# Reshaping a minibinder against the thioesterase YbgC

The surface covered on YbgC, an acyl-CoA thioesterase from Haemophilus influenzae, centres on a strand whose backbone is free to pair with another. Beside it lie a helix bearing aromatic and polar side chains and a largely hydrophobic patch. A 63-residue minibinder meets this surface with one strand and two helices. Everything said here about structures and binding comes from computed predictions, not measurements.

Target sequence: MLDNGFSFPVRVYYEDTDAGGVVYHARYLHFFERARTEYLRTLNFTQQTLLEEQQLAFVVKTLAIDYCVAAKLDDLLMVETEVSEVKGATILFEQRLMRNTLMLSKATVKVACVDLGKMKPVAFPKEVKAAFHHLK

Starting binder: GKHMFGVSFSISVDFDEFKKAVLKKMDELGFDPKKDNVKKARIVLLLGYKIIEKKLDEFFAAQ

Folding the sequences together gives this model.
């Protein structure tokens, strides 16, 4: 049962780091994306089934990200994810990358639902919107 | 490592430009945009991230 968010653990591996020994800035986007994907999975939605059954893909429309403290090799981090807004064609995610109580990064991510046949934004399926509306 | 000063980045993806990029990439790979929906989906997802990552790389290179 979900309260008002979702937590997902991420371990930093060698492949995530640059020559300076810290996590490469684009890897933060991957951590946040994995958490959003797993959040959807806990609600019984997977990217593959949405594609196969409804010809839909969820795509980042806007991103705002703050880089506060560098993540480093072997860090065990938590991605905390909440939905702050559900509209017809977009869902707004608020995400934080945490090492214990320290926030390393924060992201606000607007995701659009795209119909792959029409190649344009469309409304999210009612069951997806209902899943997030129930949590709010 | 570094400390003390955070940086912030934001981007909004232009959907018309994004659609053109997807269709161009499908054409380059010989995929049919009317028939190859799974391949189109992969390109949509990968280019969505690639566009953002490229802009983010450019932002950090200018810091």
């Amino acid at each position: 049962m979900l309260d008002n968010g979702f937590s997902f653990p991420v371990r930093v591996y060698y492949e995530d780091t640059d020559a300076g020994g810290v996590v490469y800035h684009a890897r933060y986007l991957h951590f946040f994306e994995r958490a959003r994907t797993e959040y959807l999975r806990t609600l019984n939605f997977t990217q593959q089934t949405l594609l196969e059954e409804q010809q839909l893909a969820f795509v980042v429309k806007t991103l705002a990200i703050d880089y506060c403290v560098a993540a480093k090799l072997d860090d065990l981090l938590m991605v905390e994810t909440e939905v702050s807004e559900v509209k017809g064609a977009t869902i707004l995610f608020e995400q934080r990358l945490m090492r214990n109580t320290l926030m390393l990064s924060k992201a606000t991510v607007k995701v659009a639902c795209v119909d792959l046949g029409k190649m344009k934004p469309v409304a999210f399926p009612k069951e997806v919107k209902a899943a997030f509306h129930h949590l709010k | 490592g570094k400390h003390m000063f955070g940086v912030s980045f934001s981007i909004s993806v232009d959907f018309d430009e994004f659609k053109k990029a997807v269709l161009k990439k499908m054409d380059e790979l010989g995929f049919d945009p009317k028939k190859d929906n799974v391949k189109k989906a992969r390109i949509v997802l990968l280019l969505g991230y690639k566009i953002i990552e490229k802009k983010l790389d450019e932002f950090f290179a200018a810091q």

Each trial mutates the incumbent, the best design so far, and is compared with it. Target residues are labelled as such, and all others belong to the binder.

## Trial 1: Ser12Glu, Leu56Thr, Phe60Tyr

Q: Strand residue Ser12 grazes target Lys61 and Thr62. In the second helix, Leu56 and Phe60 cover target His25 and Tyr67, with Leu56 also reaching target Leu29. How do glutamate, threonine and tyrosine fare?

A: Predicted binding is weaker. Glu12 forms a salt bridge with target Lys61 and Tyr60 keeps the ring's contacts, but Thr56 loses target Tyr67. Reduced hydrophobic cover may outweigh the new charge pair.

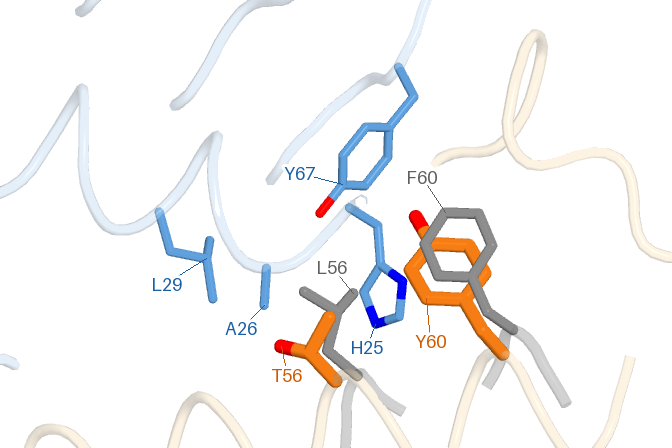
Leu56Thr and Phe60Tyr beside target His25, Leu29 and Tyr67, with old side chains gray, new ones orange and target residues blue. The close-ups each come from a single predicted structure, whose polar contacts are dashed; the description keeps to bonds found in a majority of the models.

## Trial 2: Phe9Val, Val13Tyr, Asp57Tyr

Q: Strand residue Phe9 lies against target Ile65, loop residue Val13 pairs with target Lys61, and second-helix Asp57 hydrogen-bonds to target Tyr24 and His25. What follows from replacing them?

A: The mutations are predicted to diminish binding slightly. Val9 keeps only backbone pairing, Tyr13 leans onto target Val60, and Tyr57 loses both hydrogen bonds. The added packing may partly offset the losses.

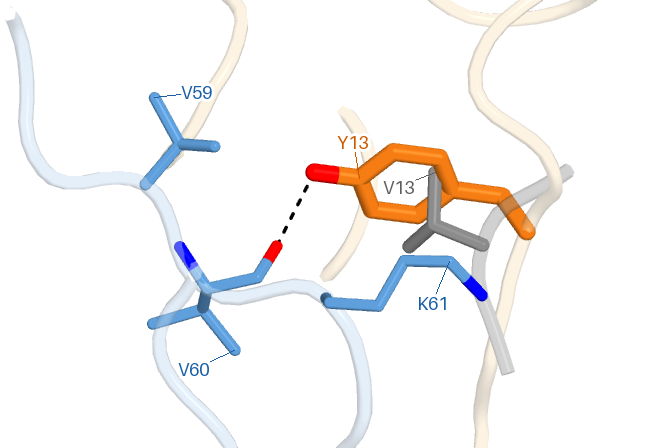
Val13Tyr with target Val59, Val60 and Lys61.

## Trial 3: Val7Tyr, Ser10Phe, Leu56Phe

Q: On the strand, Val7 touches target Tyr67 and Ser10 target Ala64, while Leu56 meets target His25, Leu29 and Tyr67. What do three aromatic rings do?

A: They weaken predicted binding, although Phe10 adds target Thr62 and Phe56 adds target Ala26 and Ile65. Packing on target Val59, Val60 and Leu116 drops elsewhere, suggesting that the bulk shifts the helices.

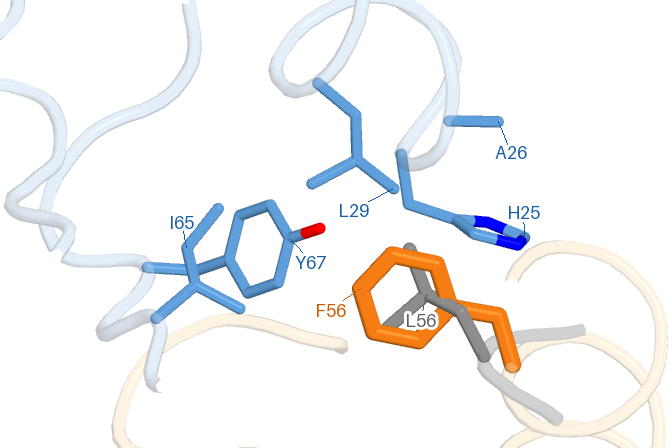
Leu56Phe among target His25, Ala26, Leu29, Ile65 and Tyr67.

## Trial 4: Phe5Glu

Q: Phe5, in the loop before the strand, has no consistent target partner. Does glutamate make a difference?

A: Predicted binding is stronger, and this variant becomes the incumbent. Glu5 rests along target Cys68, Val69 and Ala70, hydrogen-bonding to the last one's backbone. A carboxylate probably suits this loop because it can accept a hydrogen bond.

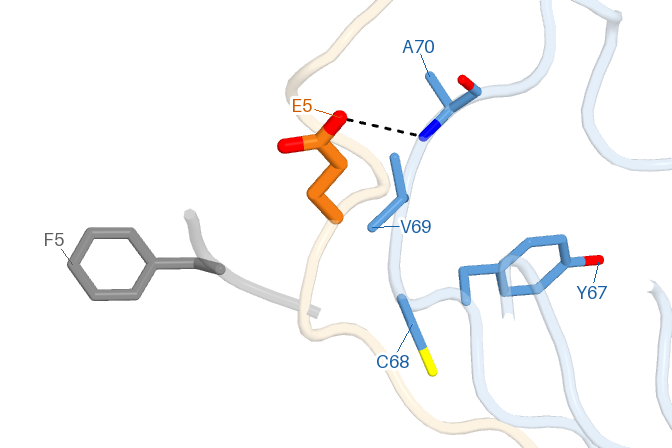
Phe5Glu near target Cys68, Val69 and Ala70, with the old binder overlaid on the new pose.

## Trial 5: Val7Met

Q: Val7 now meets target Tyr67 only through backbone pairing. What does a longer methionine bring?

A: Predicted binding is about the same, so valine stays. Met7 makes the same pairing, which presumably depends little on the side chain.

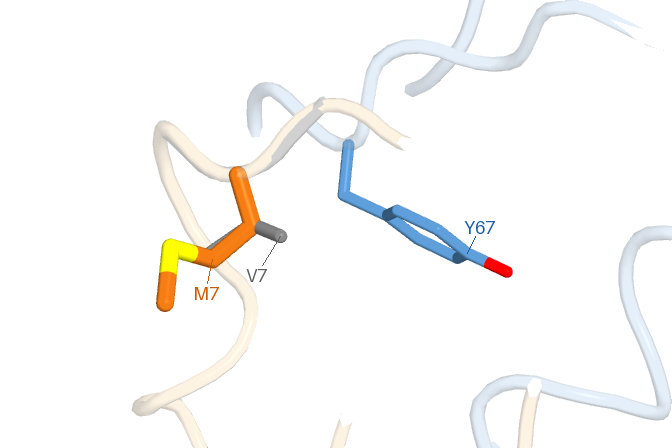
Val7Met beside target Tyr67.

## Trial 6: Met4Leu, Phe9Leu, Phe15Ser

Q: Loop residue Met4 touches target His25, Tyr28 and Tyr67, and Phe9 target Ile65. In the first helix, Phe15 nestles among target Val114, Met119, Lys120 and Pro121. How do two leucines and a serine compare?

A: The set is predicted to diminish binding. Leu9 adds target Tyr67, but Leu4 loses target Tyr28 and Ser15 scarcely reaches the surface. Uncovering the hydrophobic patch is a likely cost.

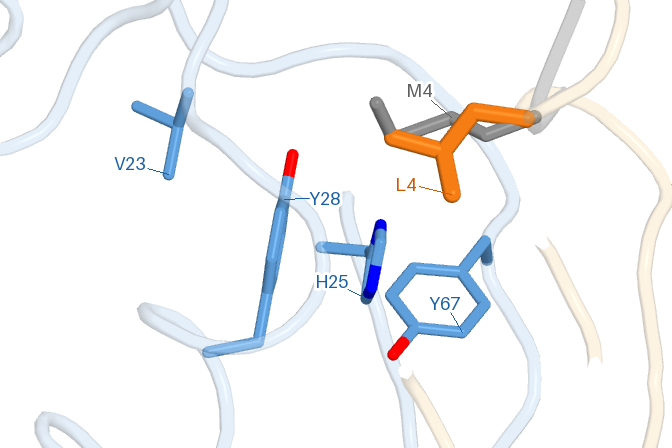
Met4Leu with target Val23, His25, Tyr28 and Tyr67.

## Trial 7: Val7Lys, Val13Ala, Phe15Leu

Q: Val7 and Val13 pair with target Tyr67 and Lys61, respectively, and Phe15 covers the patch around target Met119. What happens with lysine, alanine and leucine?

A: Predicted binding weakens. Both pairings survive, though Ala13 loses a further hydrogen bond to target Lys61, and Leu15 reaches only target Pro121. Position 15 may need size as well as hydrophobicity.

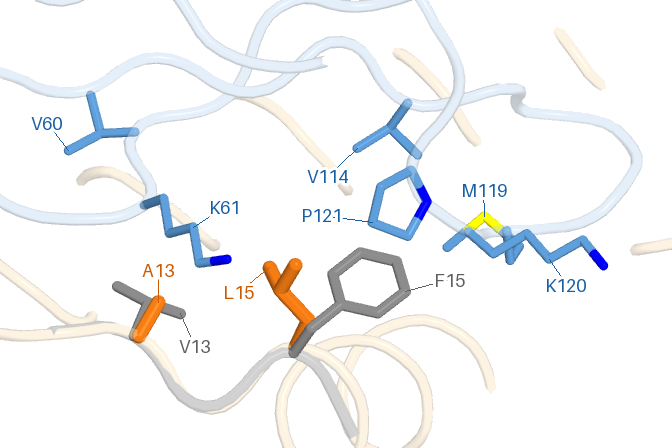
Phe15Leu and Val13Ala with target Lys61, Val114, Met119 and Pro121.

## Trial 8: Ser10Trp, Phe18Val, Tyr49His

Q: Ser10 touches target Ala64, first-helix Phe18 has no regular target contact, and second-helix Tyr49 meets target Leu29, His30 and Glu33. What is the effect of changing all three?

A: The result is weaker predicted binding. Trp10 finds no new partner, Val18 stays off the target, and His49 keeps only target Glu33. Phe15 also loses target Val114 and Met119, perhaps because Phe18 supports its helix from within.

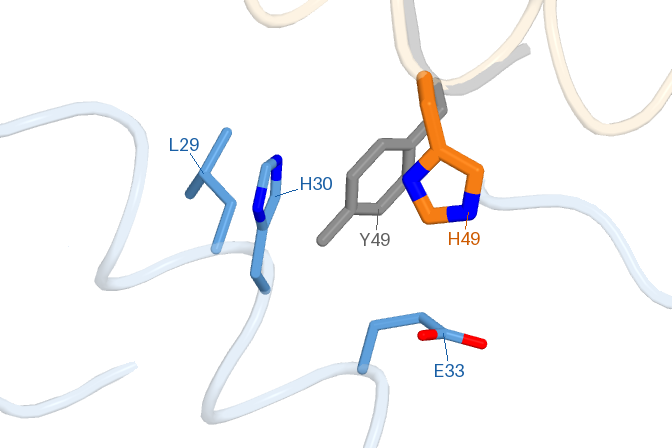
Tyr49His beside target Leu29, His30 and Glu33.

## Trial 9: Val13Tyr, Leu56Met, Phe60Leu

Q: Val13 pairs with target Lys61, while Leu56 and Phe60 share target His25 and Tyr67. How does the design respond to tyrosine, methionine and leucine?

A: Predicted binding is far weaker. Met56 preserves its contacts, but Tyr13 trades target Lys61 for a hydrogen bond to target Val60, and Leu60 loses target Tyr67. Loosening both ends of the target strand together may explain the large drop.

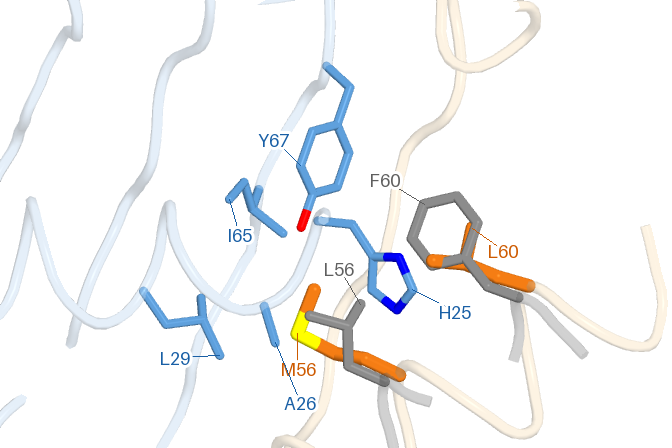
Leu56Met and Phe60Leu with target His25, Leu29 and Tyr67.

## Trial 10: Ile11Met

Q: Strand residue Ile11 pairs with the backbone of target Leu63. Does an unbranched side chain matter here?

A: Predicted binding hardly changes, and the incumbent stays. Met11 retains the pairing, probably this position's main contribution.

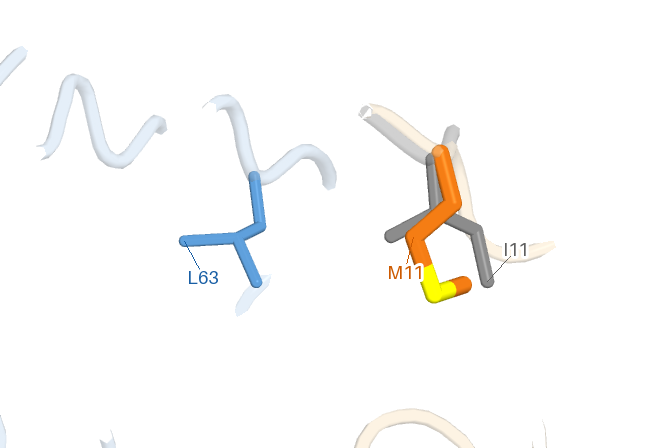
Ile11Met beside target Leu63.

## Trial 11: Val7Leu, Ala41Phe, Gly48Asn

Q: Val7 pairs with target Tyr67. In the second helix, Ala41 touches target Leu51 and Leu116, while Gly48 lacks a stable contact. What comes of enlarging all three?

A: This is predicted to boost binding, and all three mutations are carried forward. Leu7 keeps the pairing, and Phe41 adds target Gln47 and Ala57. Asn48 lies against target Val59 and Val60, hydrogen-bonding to the latter's backbone. The helix mutations plausibly fill vacant space, though neither is tested alone.

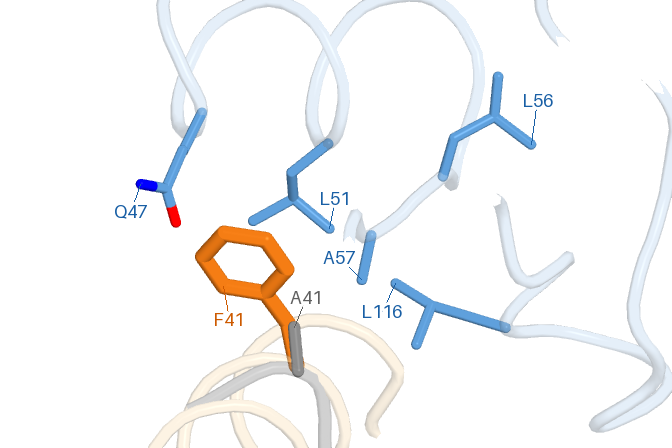
Ala41Phe among target Gln47, Leu51, Ala57 and Leu116.

## Trial 12: Lys19Asp, Ile52Lys, Phe60Asn

Q: First-helix Lys19 rests on target Met119, second-helix Ile52 on target Val60, and Phe60 on target His25 and Tyr67. What do aspartate, lysine and asparagine do?

A: They are predicted to diminish binding greatly, and the binder sits differently. Asp19 moves to target Tyr24 and His25, Lys52 only brushes target Lys61, and Asn60 lands by target Lys87 through Thr90. Making two hydrophobic contacts polar probably undermines the original arrangement.

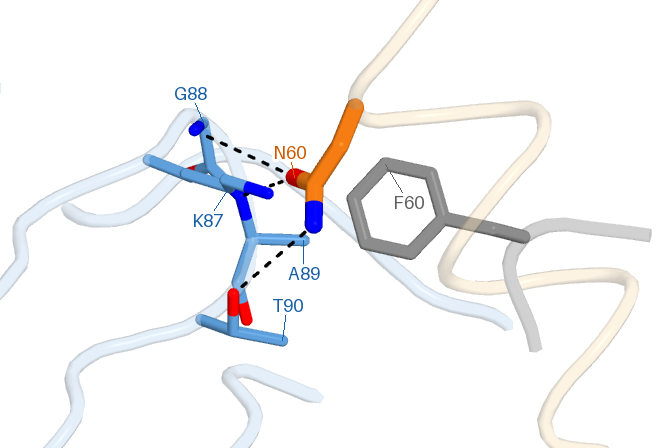
Phe60Asn with target Lys87, Gly88, Ala89 and Thr90, the old binder overlaid on the new pose.

## Trial 13: Lys19Val

Q: Lys19 leans on target Met119. What if it becomes a short, uncharged valine?

A: Predicted binding holds level, and lysine is retained. Val19 touches the same methionine, suggesting that this contact needs hydrocarbon more than positive charge.

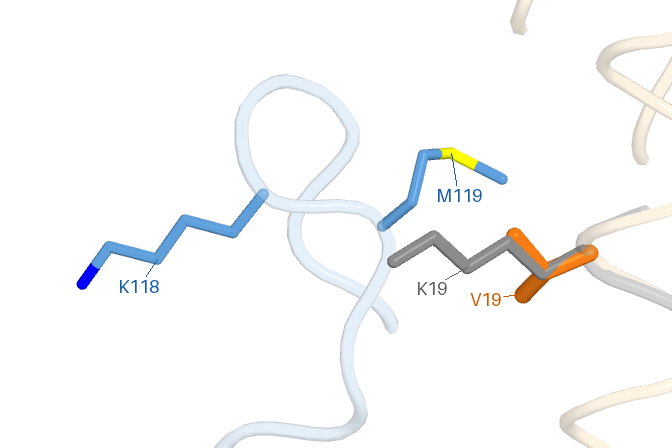
Lys19Val near target Lys118 and Met119.

## Trial 14: Met4Trp, Gly6Ser, Lys40Leu

Q: Met4 touches target His25, Tyr28 and Tyr67, and strand residue Gly6 pairs with target Tyr67. Second-helix Lys40 meets target Met119 and hydrogen-bonds to the backbone of target Leu116. How do their replacements fare?

A: Predicted binding is essentially unchanged, so none is kept. Trp4 disengages, Ser6 swaps its pairing for contact with target Cys68, and Leu40 lies against target Leu116 and Met119 without the hydrogen bond. Glu5 loses its loop contacts too. The contacts do not explain why these losses cost so little.

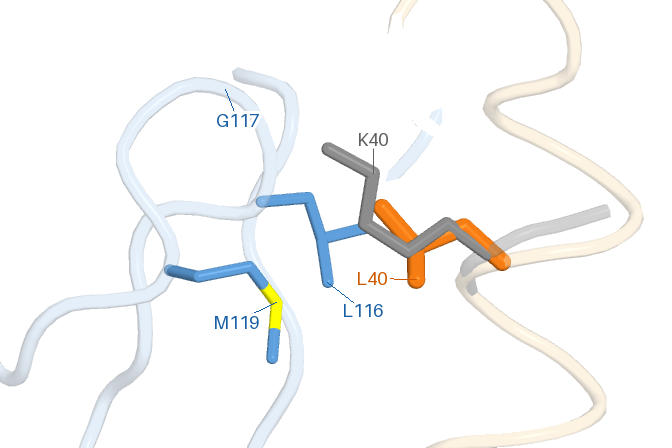
Lys40Leu with target Leu116, Gly117 and Met119.

## Trial 15: Asn37Ile, Val44Ile, Tyr49Arg

Q: Along the second helix, Asn37 hydrogen-bonds to target Gln55, Val44 touches target Leu116 and Met119, and Tyr49 hydrogen-bonds to target His30. What do two isoleucines and an arginine change?

A: Predicted binding is slightly stronger, making this the incumbent. Ile37 exchanges its hydrogen bond for contact with target Leu116, Ile44 keeps only target Met119, and Arg49 forms a salt bridge with target Glu33. The charge pair and new hydrophobic contact may narrowly outweigh the losses.

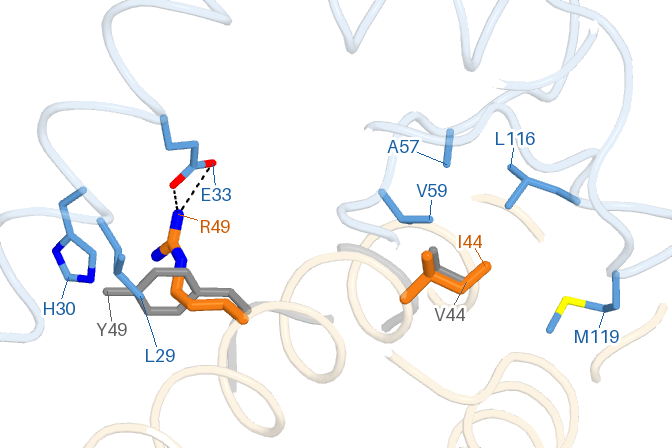
Val44Ile and Tyr49Arg with target His30, Glu33, Leu116 and Met119.

## The resulting design

The best design overall comes from trial 15 and carries Phe5Glu, Val7Leu, Asn37Ile, Ala41Phe, Val44Ile, Gly48Asn and Tyr49Arg. Its predicted binding is far stronger than the starting binder's, and its interface is modelled with confidence.

Final binder: GKHMEGLSFSISVDFDEFKKAVLKKMDELGFDPKKDIVKKFRIILLLNRKIIEKKLDEFFAAQ

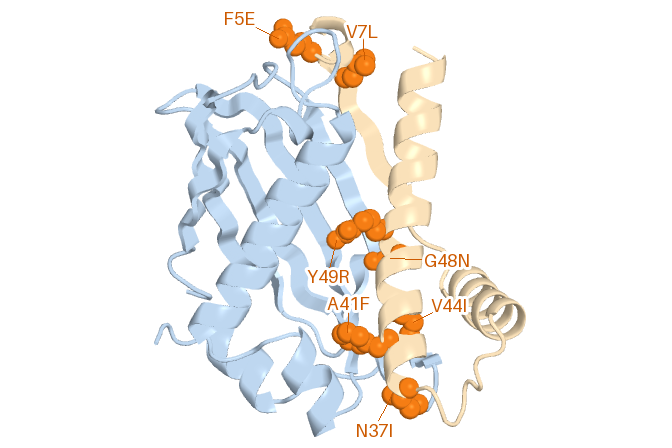
The whole final complex, with the target pale blue, the binder pale orange and side chains that differ from the start as orange spheres.

## What YbgC wants from a binder

The predictions favor a strand whose backbone, at binder positions 7, 9, 11 and 13, pairs with target Tyr67, Ile65, Leu63 and Lys61. Methionine is tolerated at 7 and 11. Just before the strand, glutamate is favored over phenylalanine at 5, the only gain traced to a single mutation.

The helix preferences are less certain because they come mostly from grouped mutations. The models favor large hydrophobic side chains: Phe15 on the patch around target Val114 and Pro121, Phe41 by target Leu51 and Leu116, and Leu56 and Phe60 over target His25 and Tyr67. Aliphatic residues suit 37 and 44, and either lysine or valine serves at 19. Polar residues fit where a partner is available, as with Asn48 at the backbone of target Val60, Arg49 at target Glu33, and Asp57 at target Tyr24 and His25.

The predictions argue against combinations that shrink Phe15 or Phe18, replace Val13, load the strand with extra aromatic rings, or put polar side chains at 52, 56 and 60.